Student: The target is bacterial lipoate--protein ligase A, with this sequence: MEPPAWRLIDTGPLDGPRNMAVDEALLRHFGQGAAPVLRLYGWEPPAFSVGRFQKADEAIDRERCRRADIPVVRRITGGGLIYHGPELTYSLVCAPRHIAGARGVKESFRALTGFLFRFYGELGLAACWAADDAAGDARLGARTPLCFAGREESDIVIRGRKIGGNAQRRLRDAIFQHGSIPLADGVGEALPFFRSVPAGLREGTTDLAALGVAGGADRLRALLARSFSAAHGVALVPSELSPAERETADRLLRERYGNDDWNFGGENG

The starting nanobody, numbered sequentially along its chain, is: QVQLVESGGGLVQVGGSLRLSCVVSGSIFSLYVVGWYRQAPGKRREMVADITSLGKTHYAGSVKGRFTISRDNAKKTSYLQMNNVKPEDTGVYYCRLFSPGSYWGQGTQVTVSS

Here is the predicted structure of the unmutated complex.
């Protein structure tokens, strides 16, 4: 009768390499009998993340990023380049059994992303999947090196514009997912670092400030957690990384995410 | 499993009133935003109004002040009260639940005649 419990870990903002190291550490330590995890975080300083298999130099100008001290980190999920400016970020790790009624990859992705519909709804915003956007279905599947510039069926759209991005990696006994909720316009901050700017980038994306949502990140994080609990029927138990998880995150930072061979070279391990 | 059924459409004279209803099967109604859209002949479907689970409303500029959206979570029903209707309000009206399942109703025709 008691709702199933998830660990809630709010690390606050960390730099990009540390964020990806923590996310992977949580995944590596998730095993049989482990409680599933919802992590809330942000990015300070702002950073780019690139997809697991993406050729980063084709999307961004590495030298401009270096001169501006803009970090670039490679994540363990697929997809394209994302700029992480002012945003609220989540990640989660669970087993398929923690997802009510969903067994397949697409079903688990949509089920796990569903709390964002309640979150946006509580802010007065009517969110939908891009595939279900009444105004436009012609842009689905468009290929682009910029994740937030392209539109996929399961992207979230508000008033015809894509908001944020979500990506999932499914392993045999674990599902990892993370996503961003932009609080303010990050596209303008990112433009100087692109190799080429896709047409219509700014018109195709939005953020909470552009949608009229004001307020501090603490309030929005609390609302996001409550929306997760309500939409998924789970209890969130405040938690911290375990000593083992911290040790693994530190090692991953030293050996992978702090390393240009991984961040720009990718899957040569 | 989740179904949305609109009713209340029909013929109405310019300046008149009409009330549309949308009944939603399923407990998820109270968790999500519900909205009304309309589609005039030869036009794309456009937003008319929506209302959050806690009652906050949003209206298209063309209907603000004339239409009122409401919801009754106990009856799992949304209402669209259309007052002072105009010829440009003619179209098929659809309700929509802004949930991960993306549910639409079948539509109900509203025809405004002079």
């Amino acid at each position: 009768m008691e709702p199933p419990a998830w660990r809630l870990i709010d690390t606050g903002p960390l730099d990009g390499p540390r964020n990806m190291a923590v996310d992977e550490a949580l995944l590596r330590h998730f095993g049989q009998g482990a409680a599933p995890v919802l992590r809330l975080y942000g990015w300070e300083p702002p950073a780019f993340s690139v997809g697991r298999f993406q050729k980063a130099d084709e999307a961004i100008d590495r030298e401009r990023c270096r001169r501006a001290d803009i970090p670039v980190v490679r994540r363990i999920t697929g997809g394209g380049l994302i700029y992480h400016g002012p945003e609220l970020t989540y990640s989660l790790v669970c087993a398929p059994r923690h997802i009510a009624g969903a067994r397949g990859v697409k079903e688990s992705f949509r089920a796990l992303t569903g709390f964002l519909f309640r979150f946006y709804g509580e802010l007065g915003l009517a969110a939908c999947w891009a595939a279900d956007d009444a105004a436009g279905d012609a842009r689905l599947g468009a290929r682009t090196p910029l994740c937030f510039a392209g539109r996929e069926e399961s992207d979230i759209v508000i008033r015809g514009r894509k908001i944020g991005g979500n990506a999932q990696r499914r392993l045999r006994d674990a599902i990892f997912q993370h996503g961003s909720i932009p609080l303010a316009d990050g596209v303008g901050e990112a433009l100087p670092f692109f190799r080429s700017v896709p047409a219509g980038l700014r018109e195709g994306t939005t953020d909470l400030a552009a949608l009229g949502v004001a307020g501090g990140a603490d309030r929005l994080r609390a609302l996001l957690a409550r929306s997760f609990s309500a939409a998924h029927g789970v209890a969130l138990v405040p938690s911290e990384l375990s000593p083992a998880e911290r040790e693994t995150a530190d090692r991953l930072l030293r050996e992978r995410y702090g390393n240009d061979d991984w961040n720009f070279g990718g899957e040569n391990g | 499993q989740v179904q949305l059924v609109e009713s209340g459409g029909g013929l109405v004279q310019v300046g008149g009133s009409l009330r549309l209803s949308c009944v939603v099967s399923g407990s998820i109604f109270s968790l999500y935003v519900v909205g009304w859209y309309r589609q005039a002949p030869g036009k794309r479907r456009e937003m008319v109004a929506d209302i959050t689970s806690l009652g906050k409303t949003h209206y298209a500029g063309s209907v603000k002040g004339r239409f009122t959206i409401s919801r009754d979570n106990a009856k799992k029903t949304s209402y669209l009260q259309m007052n002072n209707v105009k010829p440009e309000d003619t179209g098929v009206y659809y309700c929509r639940l802004f949930s991960p399942g993306s549910y639409w109703g079948q539509g109900t025709q509203v025809t405004v005649s002079s």

Where do they meet?

Tutor: The site includes a helical stretch carrying target Phe117, Arg118, Gly121 and Glu122, and the loop from Gly124 to Trp129. Binder CDR1 lies against the helix, CDR2 meets Glu122 and Gly124, and CDR3 reaches Phe117, the loop and Asp132. All structures and binding effects here are computed, not measured.

Student: The first candidate has V33F in CDR1 and T52I in CDR2. How does it do?

Tutor: It scores below the starting design, which remains the baseline. Binder Val33 and Thr52 rest against target Gly121 and Gly124, but the candidate has no reliable pose. Glycines let a partner approach the backbone closely, so extra bulk may not fit.

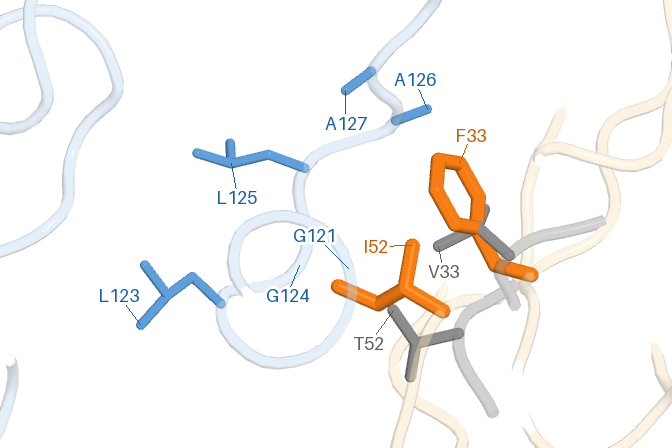
V33F and T52I on the earlier pose near target Gly121 and Gly124, with old side chains gray, new ones orange and target residues blue. In every panel, a dashed line is a polar contact in that particular model; the description keeps to bonds found in a majority of the models.

Student: What about L31I in CDR1 with S102N in CDR3?

Tutor: The modelled interface improves greatly, and this becomes the baseline. Binder Leu31 offers a backbone hydrogen bond to target Arg118, whereas Ile31 lies against Arg118 and Glu122, whose carbon stems plausibly suit a hydrophobic neighbor. Asn102 touches target Asp132 without Ser102's hydrogen bond. The pose shifts too: binder Val33 meets Leu125, Leu54 meets Gly124, and Ser53 hydrogen-bonds to the Gly121 backbone. Neither change can be credited alone.

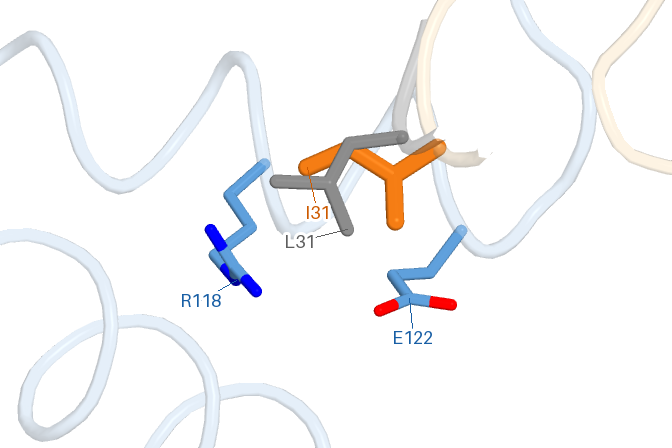
L31I beside target Arg118 and Glu122, with the old binder laid onto the new pose.

Student: And R96W with P100T, both in CDR3?

Tutor: That scores far below the baseline, with no dependable pose. In the baseline, binder Arg96 hydrogen-bonds to the target Asp132 backbone, while Pro100 rests on Gly114 and Phe117 and makes a backbone hydrogen bond to Trp129. Losing arginine's reach or proline's rigid ring could each be costly.

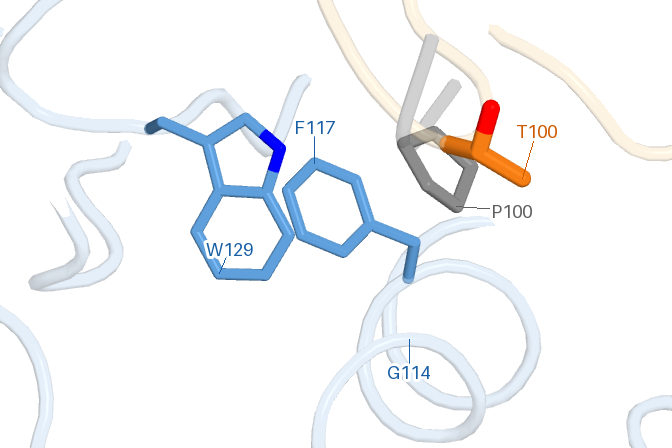
P100T on the earlier pose, near target Gly114, Phe117 and Trp129.

Student: What happens with T52S, G55D and K56R in CDR2?

Tutor: The predicted effect is positive, and all three enter the baseline. Binder Ser52 keeps threonine's contact with target Gly124. Position 55 makes no consistent contact before or after, and Arg56 grazes Gly212, where lysine had no stable partner. Binder His58 also settles against target Arg159. Perhaps the smaller serine lets the loop seat better, but its share is unknown.

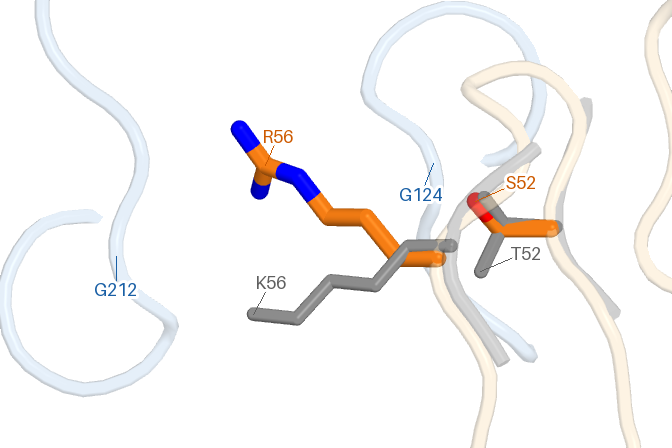
T52S and K56R with target Gly124 and Gly212.

Student: How do Y32W, S52W and F98L fare?

Tutor: The modelled interface deteriorates sharply, so the baseline stands. Binder Tyr32 normally lies on target Phe117, Ser52 on Gly124 and Phe98 on Ala126, but the candidate has no trustworthy pose. Tryptophan may crowd either close contact, and leucine lacks phenylalanine's flat face.

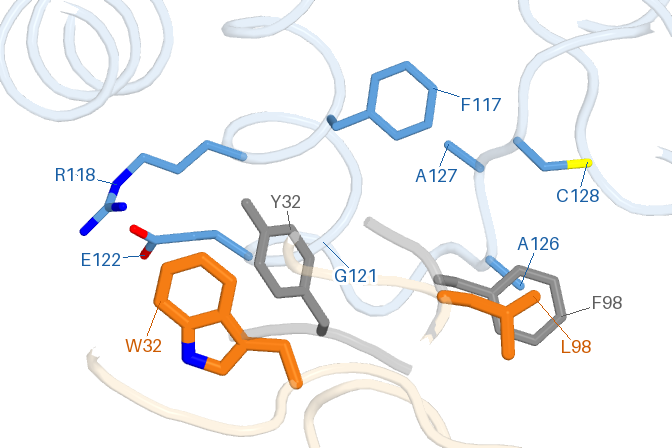
Y32W and F98L on the earlier pose, near target Phe117 and Ala126.

Student: Suppose we take I31S with S52N?

Tutor: This candidate scores well below the baseline. Binder Ile31's contacts with target Arg118 and Glu122 disappear, as does Ser52's with Gly124, and neither replacement finds a lasting partner. The pose moves, and binder Leu54 leaves Gly124 too. Serine probably offers too little hydrophobic surface at 31, while asparagine may be too large at 52.

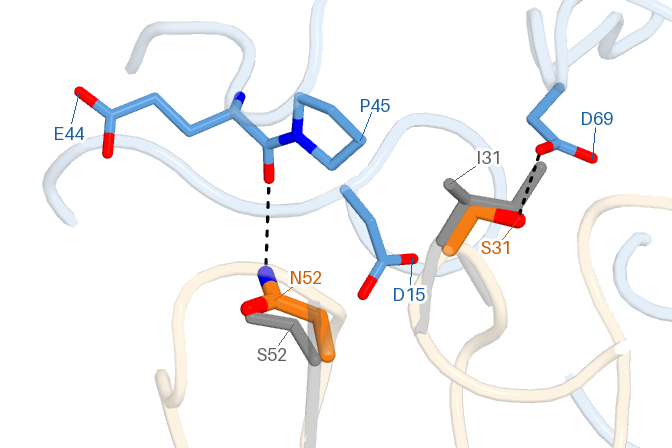
I31S and S52N with target Asp15, Glu44, Pro45 and Asp69, the old binder laid onto the new pose.

Student: What comes of I28L, F98M and P100G?

Tutor: The predicted effect is strongly negative. Binder position 28 only brushes target Arg118 either way, and Met98 still touches Ala126. Gly100 keeps the backbone hydrogen bond to Trp129 but loses proline's contacts with Gly114 and Phe117, and binder Tyr32 comes off Phe117 as well. This suggests that covering Phe117 matters, though the changes are not separated.

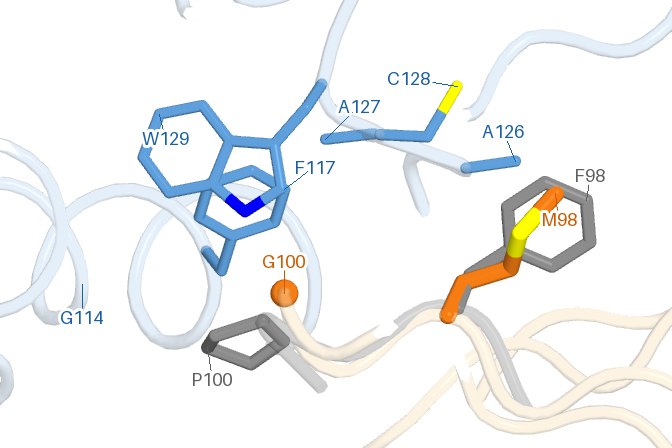
P100G and F98M with target Gly114, Phe117, Ala126 and Trp129.

Student: And R96D, S99Y and P100D in CDR3?

Tutor: They score far below the baseline and yield no convincing pose. Binder Asp96 cannot donate arginine's hydrogen bond to the target Asp132 backbone, and Asp100 would put charge where proline covers Phe117. Ser99 only skims Phe117, so room for tyrosine is uncertain.

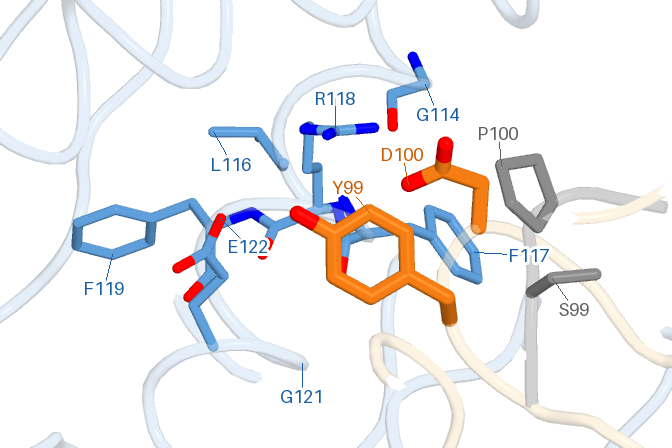
P100D and S99Y on the earlier pose, near target Gly114 and Phe117.

Student: What if S99Y comes with R96N and N102Y?

Tutor: Again the modelled interface deteriorates severely, and the pose is unresolved. In the current baseline, binder Arg96 and Asn102 both hydrogen-bond to target Asp132. A shorter residue at 96 and a bulky ring at 102 might disrupt that arrangement. Tyr99 is shared with the previous candidate, so it is also a suspect.

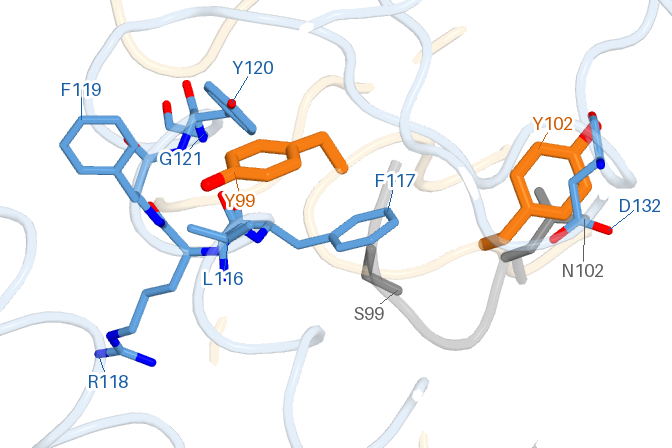
S99Y and N102Y on the earlier pose, near target Phe117 and Asp132.

Student: Where do I31T, V33Q and H58E land?

Tutor: Far below the baseline. The pose shifts, with binder Thr31 trading isoleucine's packing on target Arg118 and Glu122 for a backbone hydrogen bond to Arg118 and contact with Ala231. Gln33 meets Gly121 instead of Leu125 and Ala126. Glu58 loses histidine's packing and hydrogen bond with Arg159, despite its complementary charge.

Binder Tyr32 gains Gly114, and Ser53 swaps its Gly121 bond for bonds to Arg118 and Glu122. However, Ser52 leaves Gly124, and Asp50 loses its salt bridge to target Arg159. The new contacts apparently cannot make up for those lost.

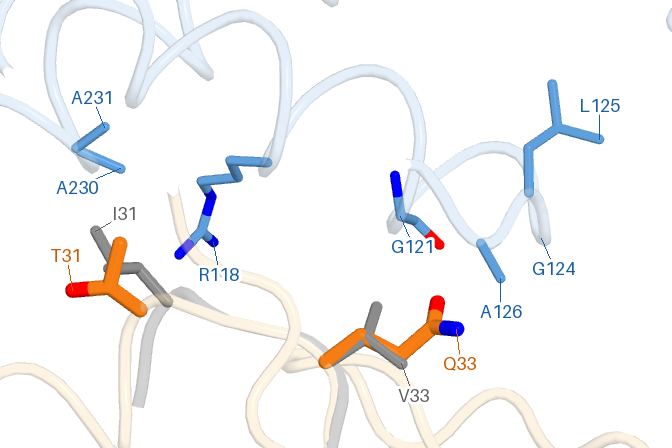
V33Q and I31T with target Arg118, Gly121, Ala126 and Ala231, the old binder laid onto the new pose.

Student: What do D50Y and S52Q do in CDR2?

Tutor: Their predicted effect is heavily negative, and no credible pose emerges. Binder Tyr50 lacks the charge for Asp50's salt bridge to target Arg159, and Gln52 probably needs more space than serine has against Gly124.

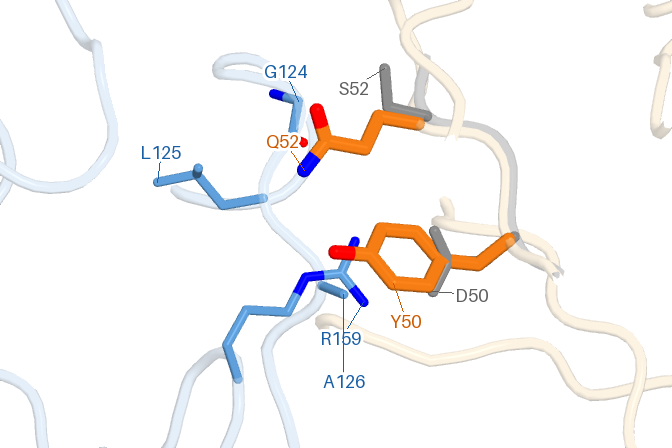
S52Q and D50Y on the earlier pose, near target Gly124 and Arg159.

Student: How about S52E with N102K?

Tutor: The pair scores far below the baseline, without a reliable pose. Binder Glu52 might seem suited to target Arg159, and Lys102 to Asp132. Yet both are longer than the serine touching Gly124 and the asparagine bonded to Asp132, so fit may outweigh charge.

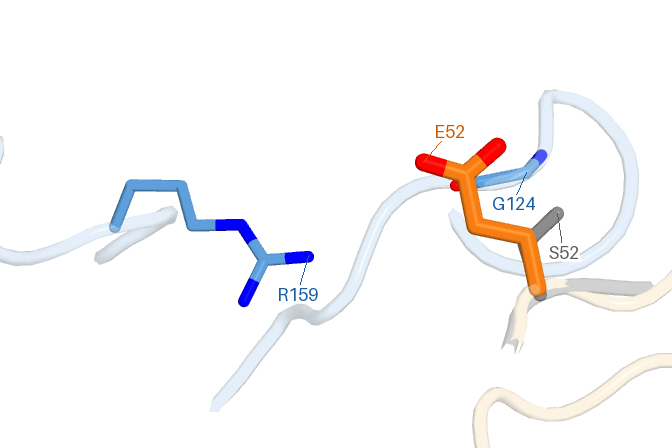
S52E on the earlier pose, near target Gly124 and Arg159.

Student: And V33A with H58Y?

Tutor: The modelled interface improves, and both changes join the baseline. Binder Ala33 keeps target Ala126 but gives up Leu125. Tyr58 lies against Arg159 without histidine's hydrogen bond, and aromatic rings generally suit arginine's flat charged group. Binder Ser52 gains a hydrogen bond to the Gly124 backbone, and Leu54 reaches Leu123. Less bulk at 33 may let CDR2 sit closer, though either change could be responsible.

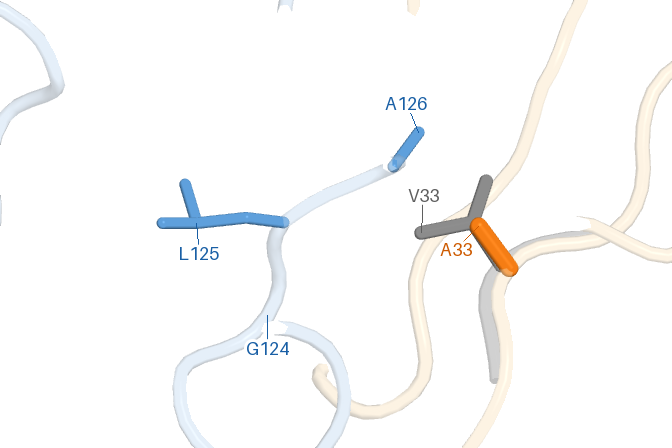
V33A with target Gly124, Leu125 and Ala126.

Student: What is the result of D50E with S99M?

Tutor: It scores far below the baseline. Binder Glu50 preserves the salt bridge to target Arg159, and Met99 grazes Ala127 as well as Phe117. But the hydrogen bonds from binder Ser52 to Gly124 and from Pro100 to Trp129 are lost. The longer side chains may push the loops off the target's backbone.

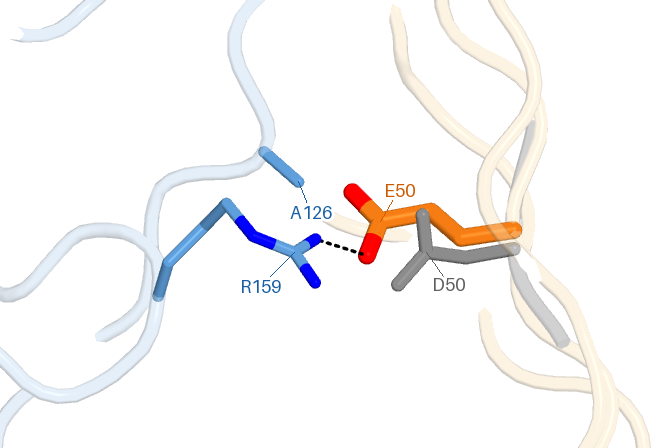
D50E with target Ala126 and Arg159.

Student: Which design is best overall?

Tutor: The one carrying L31I, V33A, T52S, G55D, K56R, H58Y and S102N, which scores far above the start and has a confidently predicted interface. Its sequence is: QVQLVESGGGLVQVGGSLRLSCVVSGSIFSIYAVGWYRQAPGKRREMVADISSLDRTYYAGSVKGRFTISRDNAKKTSYLQMNNVKPEDTGVYYCRLFSPGNYWGQGTQVTVSS

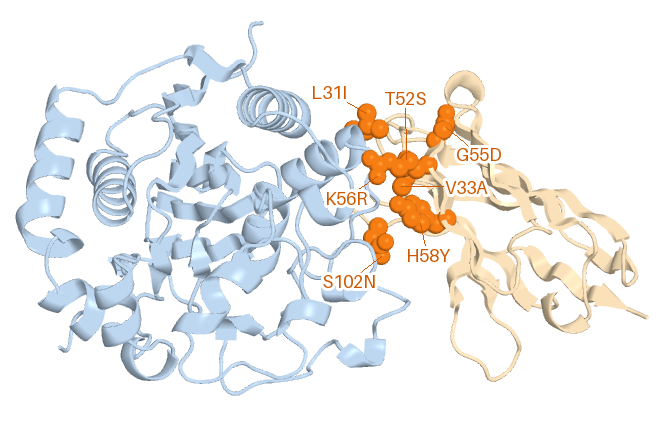
The final complex, with the target pale blue, the binder pale orange and side chains that differ from the start as orange spheres.

Student: So what does this target want from a binder?

Tutor: The predictions favor a close fit to its exposed backbone. That means small binder residues at 33 and 52, facing target Ala126 and Gly124, with Ser53 bonded to Gly121 and Arg56 to Leu211. Hydrophobic and aromatic side chains surround them: Ile31 on target Arg118 and Glu122, Tyr32 and Pro100 on Phe117, Leu54 on Leu123, and Phe98 on Ala126 and Ala127. Target Arg159 is best served by a short acid at 50 and an aromatic ring at 58, and target Asp132 by hydrogen bonds from Arg96 and Asn102.

They disfavor bulk at 33, 52 or 99, small polar residues at 31, replacing Arg96 or Pro100, and adding opposite charges without regard to fit. Because every candidate combines changes, each single-position preference remains an inference.